User: A glutamate on one of this target's helices sits amid several of the nanobody's side chains. The target is an aminoglycoside phosphotransferase domain-containing protein from Anaerolineae, possibly just one domain of it.

Target: MSSLGRLPAQERQRLIRPLLDWLAQAGQQVDCQWGGWRITRVGGGGSNLLYRVTNSAHDLAIKFTLRDARDRAGREYAALCVLQEAGLAVAPEPILLDRTSYAQPVVVQTWLDGKVSATPPTSDADWRKLVQHFA

Starting nanobody: QVQLVESGGGLVQPGGSLRLSCAASGITFGNKFMGWYRQAPGKQRELVARSLISGLTRYADSVKGRFTISRDNDKSTVYLQMNSLKPEDTAVYYCNIGGPEDYWDDDAGSWGQGTQVTVSS

Predicted structure:
């Protein structure tokens, strides 16, 4: 099955950018369809928003996360990249990181049951301990 | 403005060693991915070695066991130690540093100008 991340950057942006733009504008609707995607707000509290977005070809998690000085979104996405590079298929696949275009940083990854929920097994601390060999 | 300055290339005999350096300015090494790529005449540029956050490293199969990537965060420098060099290692070697957002895009990030490595008897 083709990975969205492996698509050329322009094609990946063409598929995902309109969806992110719409989510950033439309706010926090619970269940809807837009642009060929079924969108479900799955979780998030406080300053975080988690959506599951699906169509016939893709099943994705889209996270709008807290912007802070420690770059939580960047650190989370980097951990996914390390796991992807290491060949560990048990983690969600990184698709896109955007720290600048929206009010909140955005991480897009594949949806993997039990891995993309609002629980923090994707926290930088948990994933860093799993994959760190040098610090 | 990120600037990368590579050094350490040159002419060596087969079996010899070289150490490439890439001095970076204008960048914090934090969660950056760093790598060395090479391009031989008539070939596409290929990944040689990559250093991710946490110190995870990956190598092309053709250099595994002979090349070692490392970084010195205090000096903002990434290195490539190349041992047991072979004629097929002849290429221009490029340093690349990028954020995690550049992970899938081999052409993205900041690039050095390259340093020539020639392995010939």
């Amino acid at each position: 099955m083709s990975s969205l991340g492996r698509l050329p950057a322009q094609e990946r942006q063409r598929l995902i950018r309109p969806l992110l733009d719409w989510l950033a504008q439309a706010g926090q609707q619970v269940d809807c369809q837009w642009g060929g995607w079924r969108i479900t707000r799955v979780g998030g509290g406080g300053s975080n928003l988690l959506y599951r977005v699906t169509n016939s070809a893709h099943d994705l998690a889209i996270k709008f996360t807290l912007r802070d000085a420690r770059d939580r979104a960047g650190r989370e996405y980097a951990a996914l990249c390390v796991l992807q590079e290491a060949g560990l298929a048990v983690a969600p696949e990184p698709i896109l990181l955007d720290r600048t275009s929206y009010a909140q940083p955005v991480v897009v990854q594949t949806w993997l049951d039990g891995k993309v929920s609002a629980t923090p097994p994707t926290s930088d601390a948990d994933w860093r301990k799993l994959v760190q060999h040098f610090a | 403005q990120v600037q990368l300055v590579e050094s350490g290339g040159g002419l060596v005999q087969p079996g010899g060693s070289l150490r490439l350096s890439c001095a970076a300015s204008g960048i914090t090494f934090g969660n950056k991915f760093m790598g060395w790529y090479r391009q031989a005449p008539g070939k596409q540029r290929e990944l040689v070695a990559r250093s991710l956050i946490s110190g995870l490293t990956r190598y092309a199969d053709s250099v595994k066991g002979r090349f070692t990537i490392s970084r010195d965060n205090d000096k903002s420098t990434v290195y490539l130690q190349m041992n047991s060099l072979k004629p097929e290692d002849t290429a221009v070697y490029y340093c690349n540093i990028g954020g995690p957002e550049d992970y899938w895009d081999d052409d993205a990030g900041s690039w050095g100008q390259g340093t020539q490595v020639t392995v010939s008897s």

With each chain numbered sequentially, how do they meet?

Reply: All structures and binding outcomes here come from computation, not measurement. That glutamate is target E85, met by binder R50, L52 and R58 from CDR2 and Y103 from CDR3. Binder F33 rests against A78 and C81 on the same helix, while E101 and D105 form salt bridges with target R99 and R12.

User: Taking this design as the baseline, what happens with G55->V in CDR2 and W104->F in CDR3?

Reply: Predicted affinity falls sharply, and the mutant cannot be placed reliably. W104 lies against target G5, R6, Q84, E93 and P94, hydrogen bonding to the P94 backbone, which phenylalanine's side chain cannot do. G55 makes no lasting contact, but valine could restrict its loop. Either swap may be responsible.

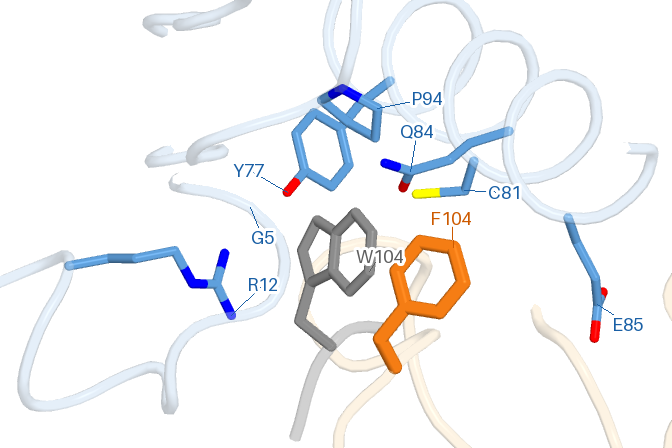
W104->F near target G5, Q84 and P94, with the old side chain gray, the new one orange and target residues blue. Dashes in these pictures mark polar contacts in a single prediction; only those that persist from model to model count as bonds in the text.

User: What about P100->Y and Y103->W, both in CDR3?

Reply: The pair strongly underperforms in silico, with no dependable binding mode. P100 sits against target Y77 and A78, while Y103 covers C81, Q84 and E85 and hydrogen bonds to E85. Larger rings may crowd the helix, and tryptophan lacks tyrosine's hydroxyl.

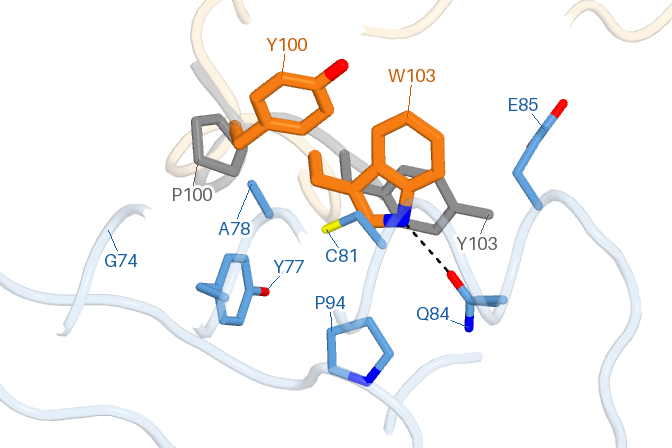
Y103->W and P100->Y beside target Y77, A78, C81 and E85.

User: And L56->V in CDR2 with G98->K in CDR3?

Reply: Predicted affinity rises, making this mutant the baseline. L56 touches target A86, whereas the shorter valine meets V82, E85 and V131, perhaps nestling better among nonpolar groups. Position 98 has no regular target contact either way, though lysine could contribute indirectly.

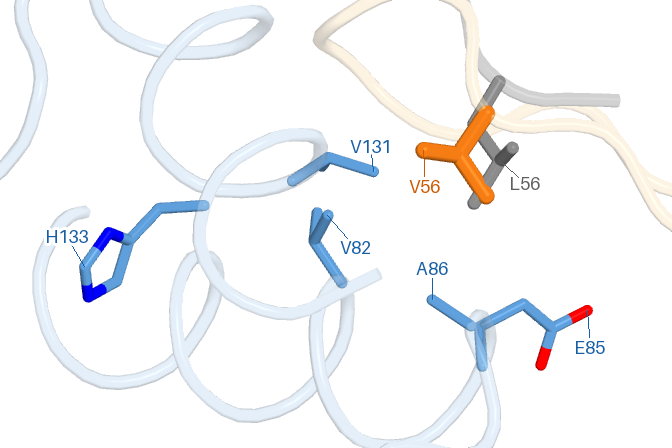
L56->V among target V82, E85, A86 and V131.

User: How do E101->V and Y103->N fare in CDR3?

Reply: They are computed to be very unfavorable, leaving the binder's placement uncertain. E101 leans on target L97 and pairs with R99, a salt bridge valine cannot form. Asparagine lacks the ring and reach that Y103 brings to C81 and E85. Both losses could matter.

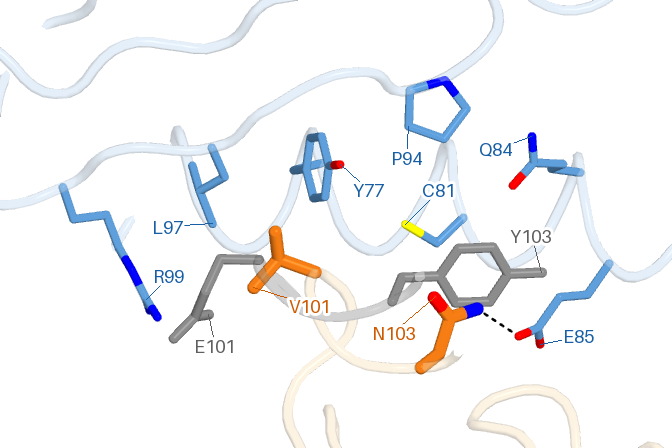
E101->V and Y103->N with target C81, E85, L97 and R99.

User: Suppose R58->Q in CDR2 accompanies P100->V?

Reply: That mutant underperforms in silico. Glutamine still touches target E85 but loses arginine's hydrogen bond to its backbone. Valine adds Y77 to proline's contact with A78, yet binder F33, L52 and V56 lose touch with A78, E85 and V82, respectively. The fit along the helix seems to loosen.

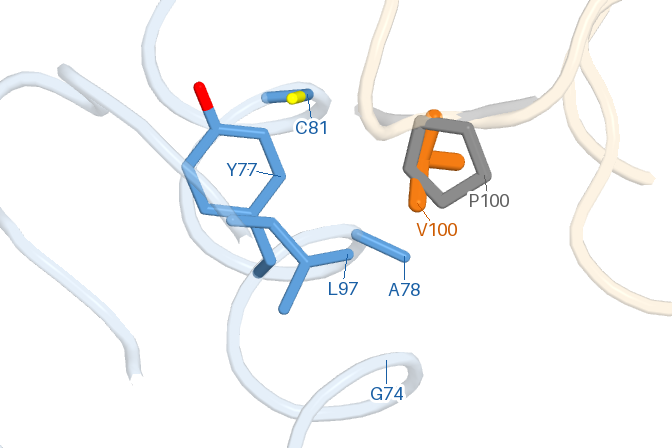
P100->V beside target Y77 and A78.

User: What does W104->F do alongside A108->G, also in CDR3?

Reply: Predicted affinity falls steeply. Phenylalanine retains target Q84 and P94 but gives up G5, R6, E93 and the backbone hydrogen bond. Binder V56 and Y103 also shed contacts, although P100 gains L97. Position 108 stays off the target. Two poor mutants now share F104, which casts suspicion on it without isolating it.

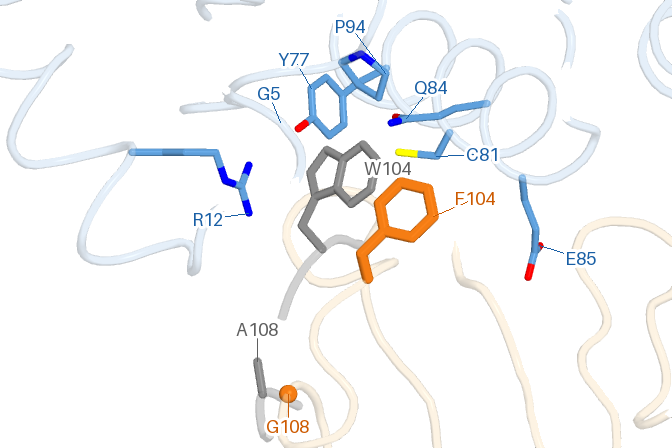
W104->F and A108->G, with target G5, Q84 and P94.

User: How about L52->V and S54->R in CDR2?

Reply: Predicted affinity is essentially unchanged, so the baseline stays. Valine keeps target V82 and E85 but misses C81. Arginine trades serine's contact with W127 for a glancing approach to D124. Binder I53 shifts from W127 to V82, and R58 loses its hydrogen bond to the E85 backbone, all at little apparent net cost.

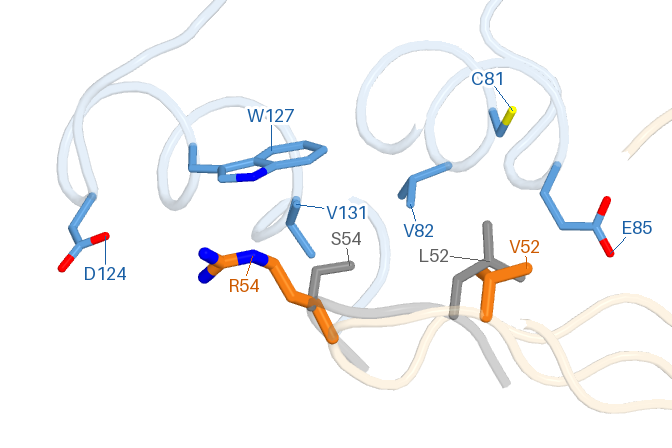
L52->V and S54->R near target V82, E85, D124 and W127.

User: And L52->V with R50->H, also in CDR2?

Reply: This is computed to be about neutral. Histidine replaces the salt bridge to target E85 with a hydrogen bond and close packing, suggesting that a polar partner can serve without a full charge. V52 again misses C81, and R58 again loses its backbone hydrogen bond.

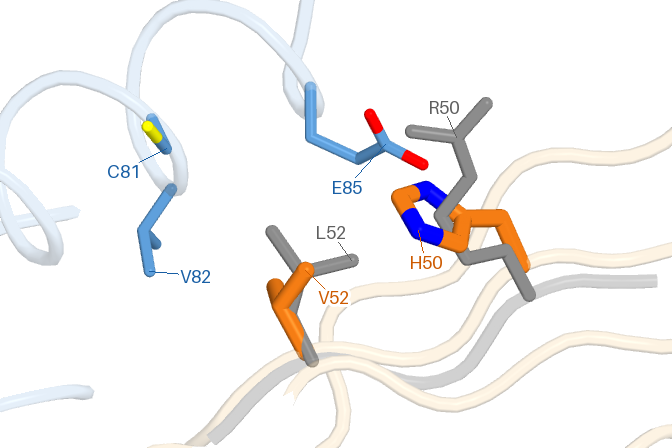
L52->V and R50->H beside target C81, V82 and E85.

User: What comes of F33->W in CDR1 plus L52->M?

Reply: The mutant ties with the baseline in silico. Tryptophan holds target C81 but loses A78, while methionine preserves leucine's contacts with C81, V82 and E85. Position 52 appears to accept nonpolar side chains of varied shape.

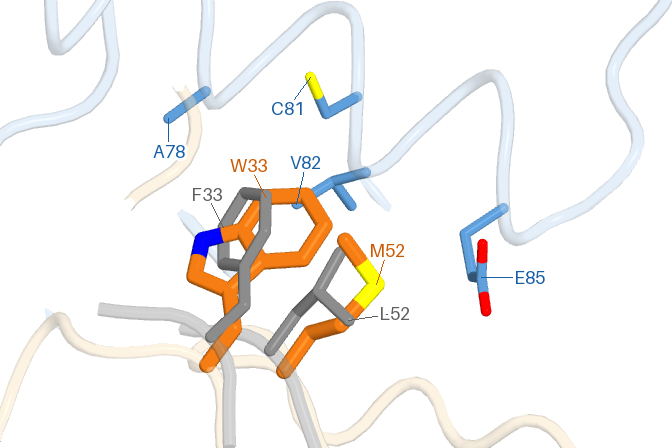
L52->M and F33->W against target A78, C81, V82 and E85.

User: Take I53->V in CDR2 with Y103->D.

Reply: These swaps are computed to be highly unfavorable, and no trustworthy complex emerges. Valine trims a side chain that touches target W127. Aspartate removes the ring covering C81 and Q84 and puts negative charge near E85, making it the likelier culprit on chemical grounds.

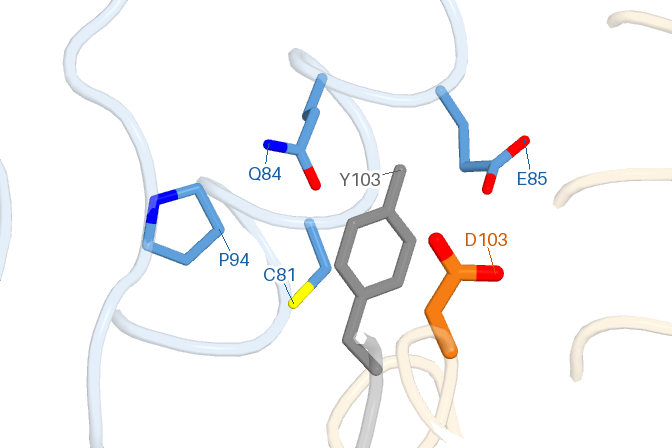
Y103->D near target C81, Q84 and E85.

User: What about N31->D in CDR1 and W104->L?

Reply: This mutant outperforms in silico and becomes the baseline. N31 only grazes target D71, G74, R75 and A78, and aspartate makes no persistent contact. Leucine gives up tryptophan's hydrogen bond to P94, keeps G5 and newly meets R12 and I95. Binder V56 gains A86 and D105 gains A9. Y103 exchanges Q84 for P94, and both it and R58 lose hydrogen bonds to the E85 backbone. A branched aliphatic chain may settle here in a way phenylalanine's flat ring cannot, though D31 could share the credit.

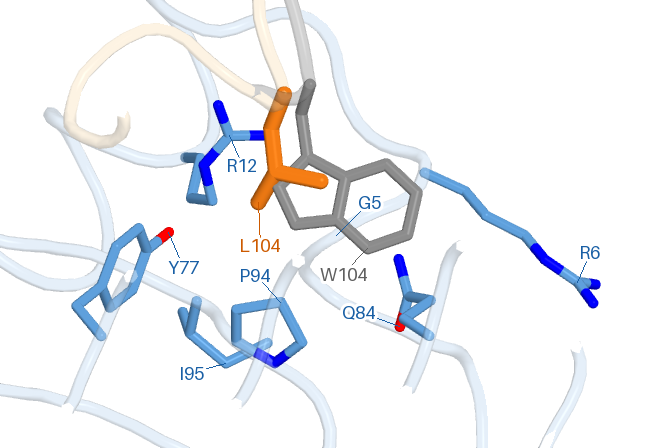
W104->L among target G5, R12, P94 and I95.

User: How do R50->S and G55->D fare in CDR2?

Reply: Predicted affinity falls a long way, with no credible docking. Serine is probably too short to replace arginine's link to target E85, whereas histidine can reach it. Aspartate may also strain the loop at position 55 or bring unwelcome charge near E85.

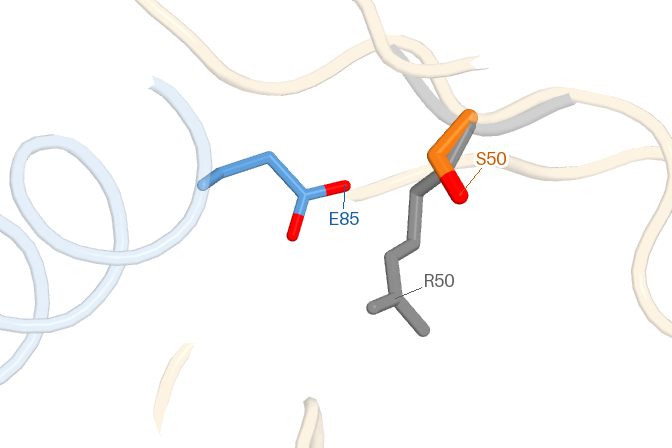
R50->S near target E85, with the mutant laid onto the earlier design's pose.

User: And the neighboring swaps I53->R and S54->V?

Reply: Predicted affinity holds about level. Arginine keeps target W127, adds V82 and forms a salt bridge with D124, while valine leaves W127 and merely brushes D124 and R128. Binder R50 and Y103 engage E85 further, but V56 loses A86, and L104 trades G5 and R12 for R6. Gains and losses may cancel.

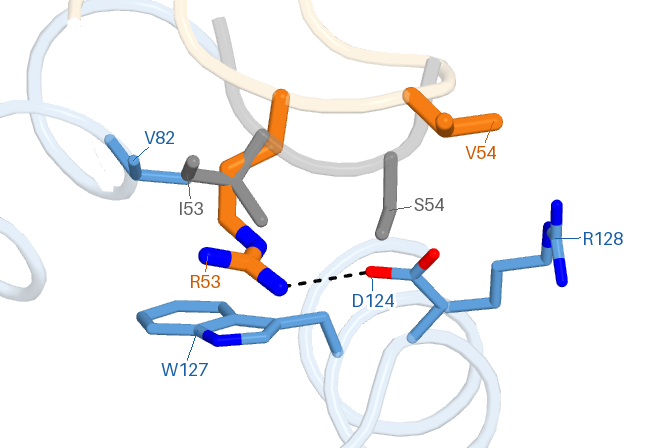
I53->R and S54->V with target V82, D124, W127 and R128.

User: What happens with G55->R and Y103->P?

Reply: The mutant underperforms severely in silico, and its position on the target is unresolved. Proline constrains the backbone and removes tyrosine's hydrogen bond to target E85, along with the ring against C81 and P94. Arginine replaces a glycine whose flexibility CDR2 may need, so the blame cannot be divided.

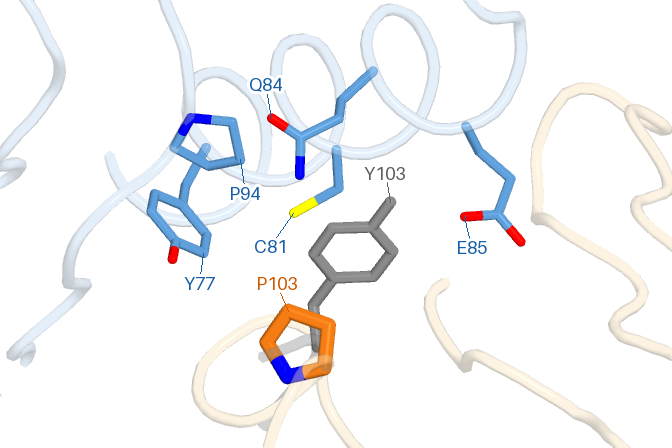
Y103->P near target C81, E85 and P94, with the mutant laid onto the earlier design's pose.

User: How about G30->S in CDR1 with I53->T?

Reply: The pair is computed to be favorable and is carried forward as the baseline. Position 30 makes no sustained target contact before or after, and threonine gives up isoleucine's contact with target W127, only skimming V82. The contacts do not explain this gain.

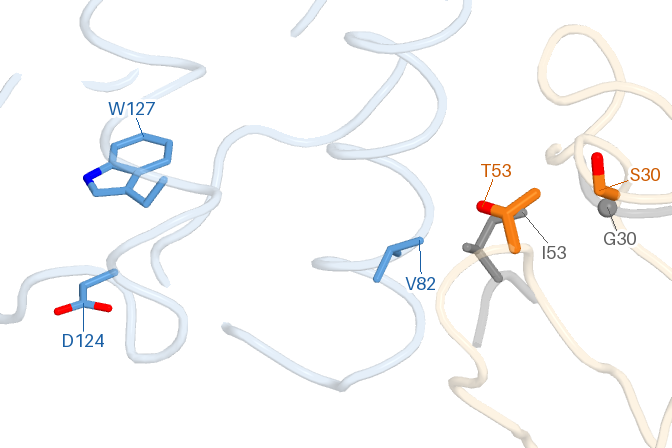
I53->T and G30->S, with target V82, D124 and W127.

User: Which design comes out best overall?

Reply: That mutant does, carrying G30->S, N31->D, I53->T, L56->V, G98->K and W104->L. Its predicted affinity is far above the starting design's, and its interface is modelled with confidence.

Final nanobody: QVQLVESGGGLVQPGGSLRLSCAASGITFSDKFMGWYRQAPGKQRELVARSLTSGVTRYADSVKGRFTISRDNDKSTVYLQMNSLKPEDTAVYYCNIKGPEDYLDDDAGSWGQGTQVTVSS

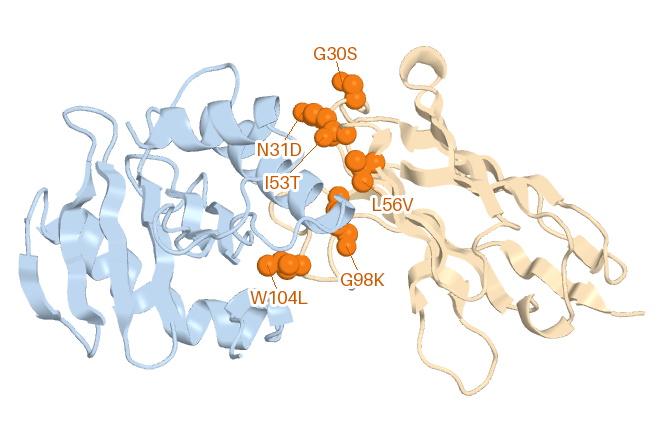
The whole final complex, with the target pale blue, the binder pale orange and side chains that differ from the start as orange spheres.

User: So what does this target want from a binder?

Reply: The predictions favor polar partners for target E85, surrounded by nonpolar cover for its helix. Binder R50 supplies a salt bridge, with histidine a tolerated alternative, while R58 rests alongside. Y103 hydrogen bonds to E85 and covers C81 and P94. An aromatic at 33 and nonpolar side chains at 52 and 56 cover the stretch from A78 to E85, helped by compact P100 and by S54 against V82.

Beyond that helix, the best design keeps acidic E101 opposite target R99, places L104 against G5, R12 and I95, and has D105 touching A9. Extra contacts toward D124 bring no clear predicted benefit.

The predictions argue against replacing Y103 or G55, since every such mutant fares much worse, and against phenylalanine at 104. They also suggest caution with serine at 50, glutamine at 58, and losing P100 or E101. Because every swap comes paired with another, these preferences remain inferences.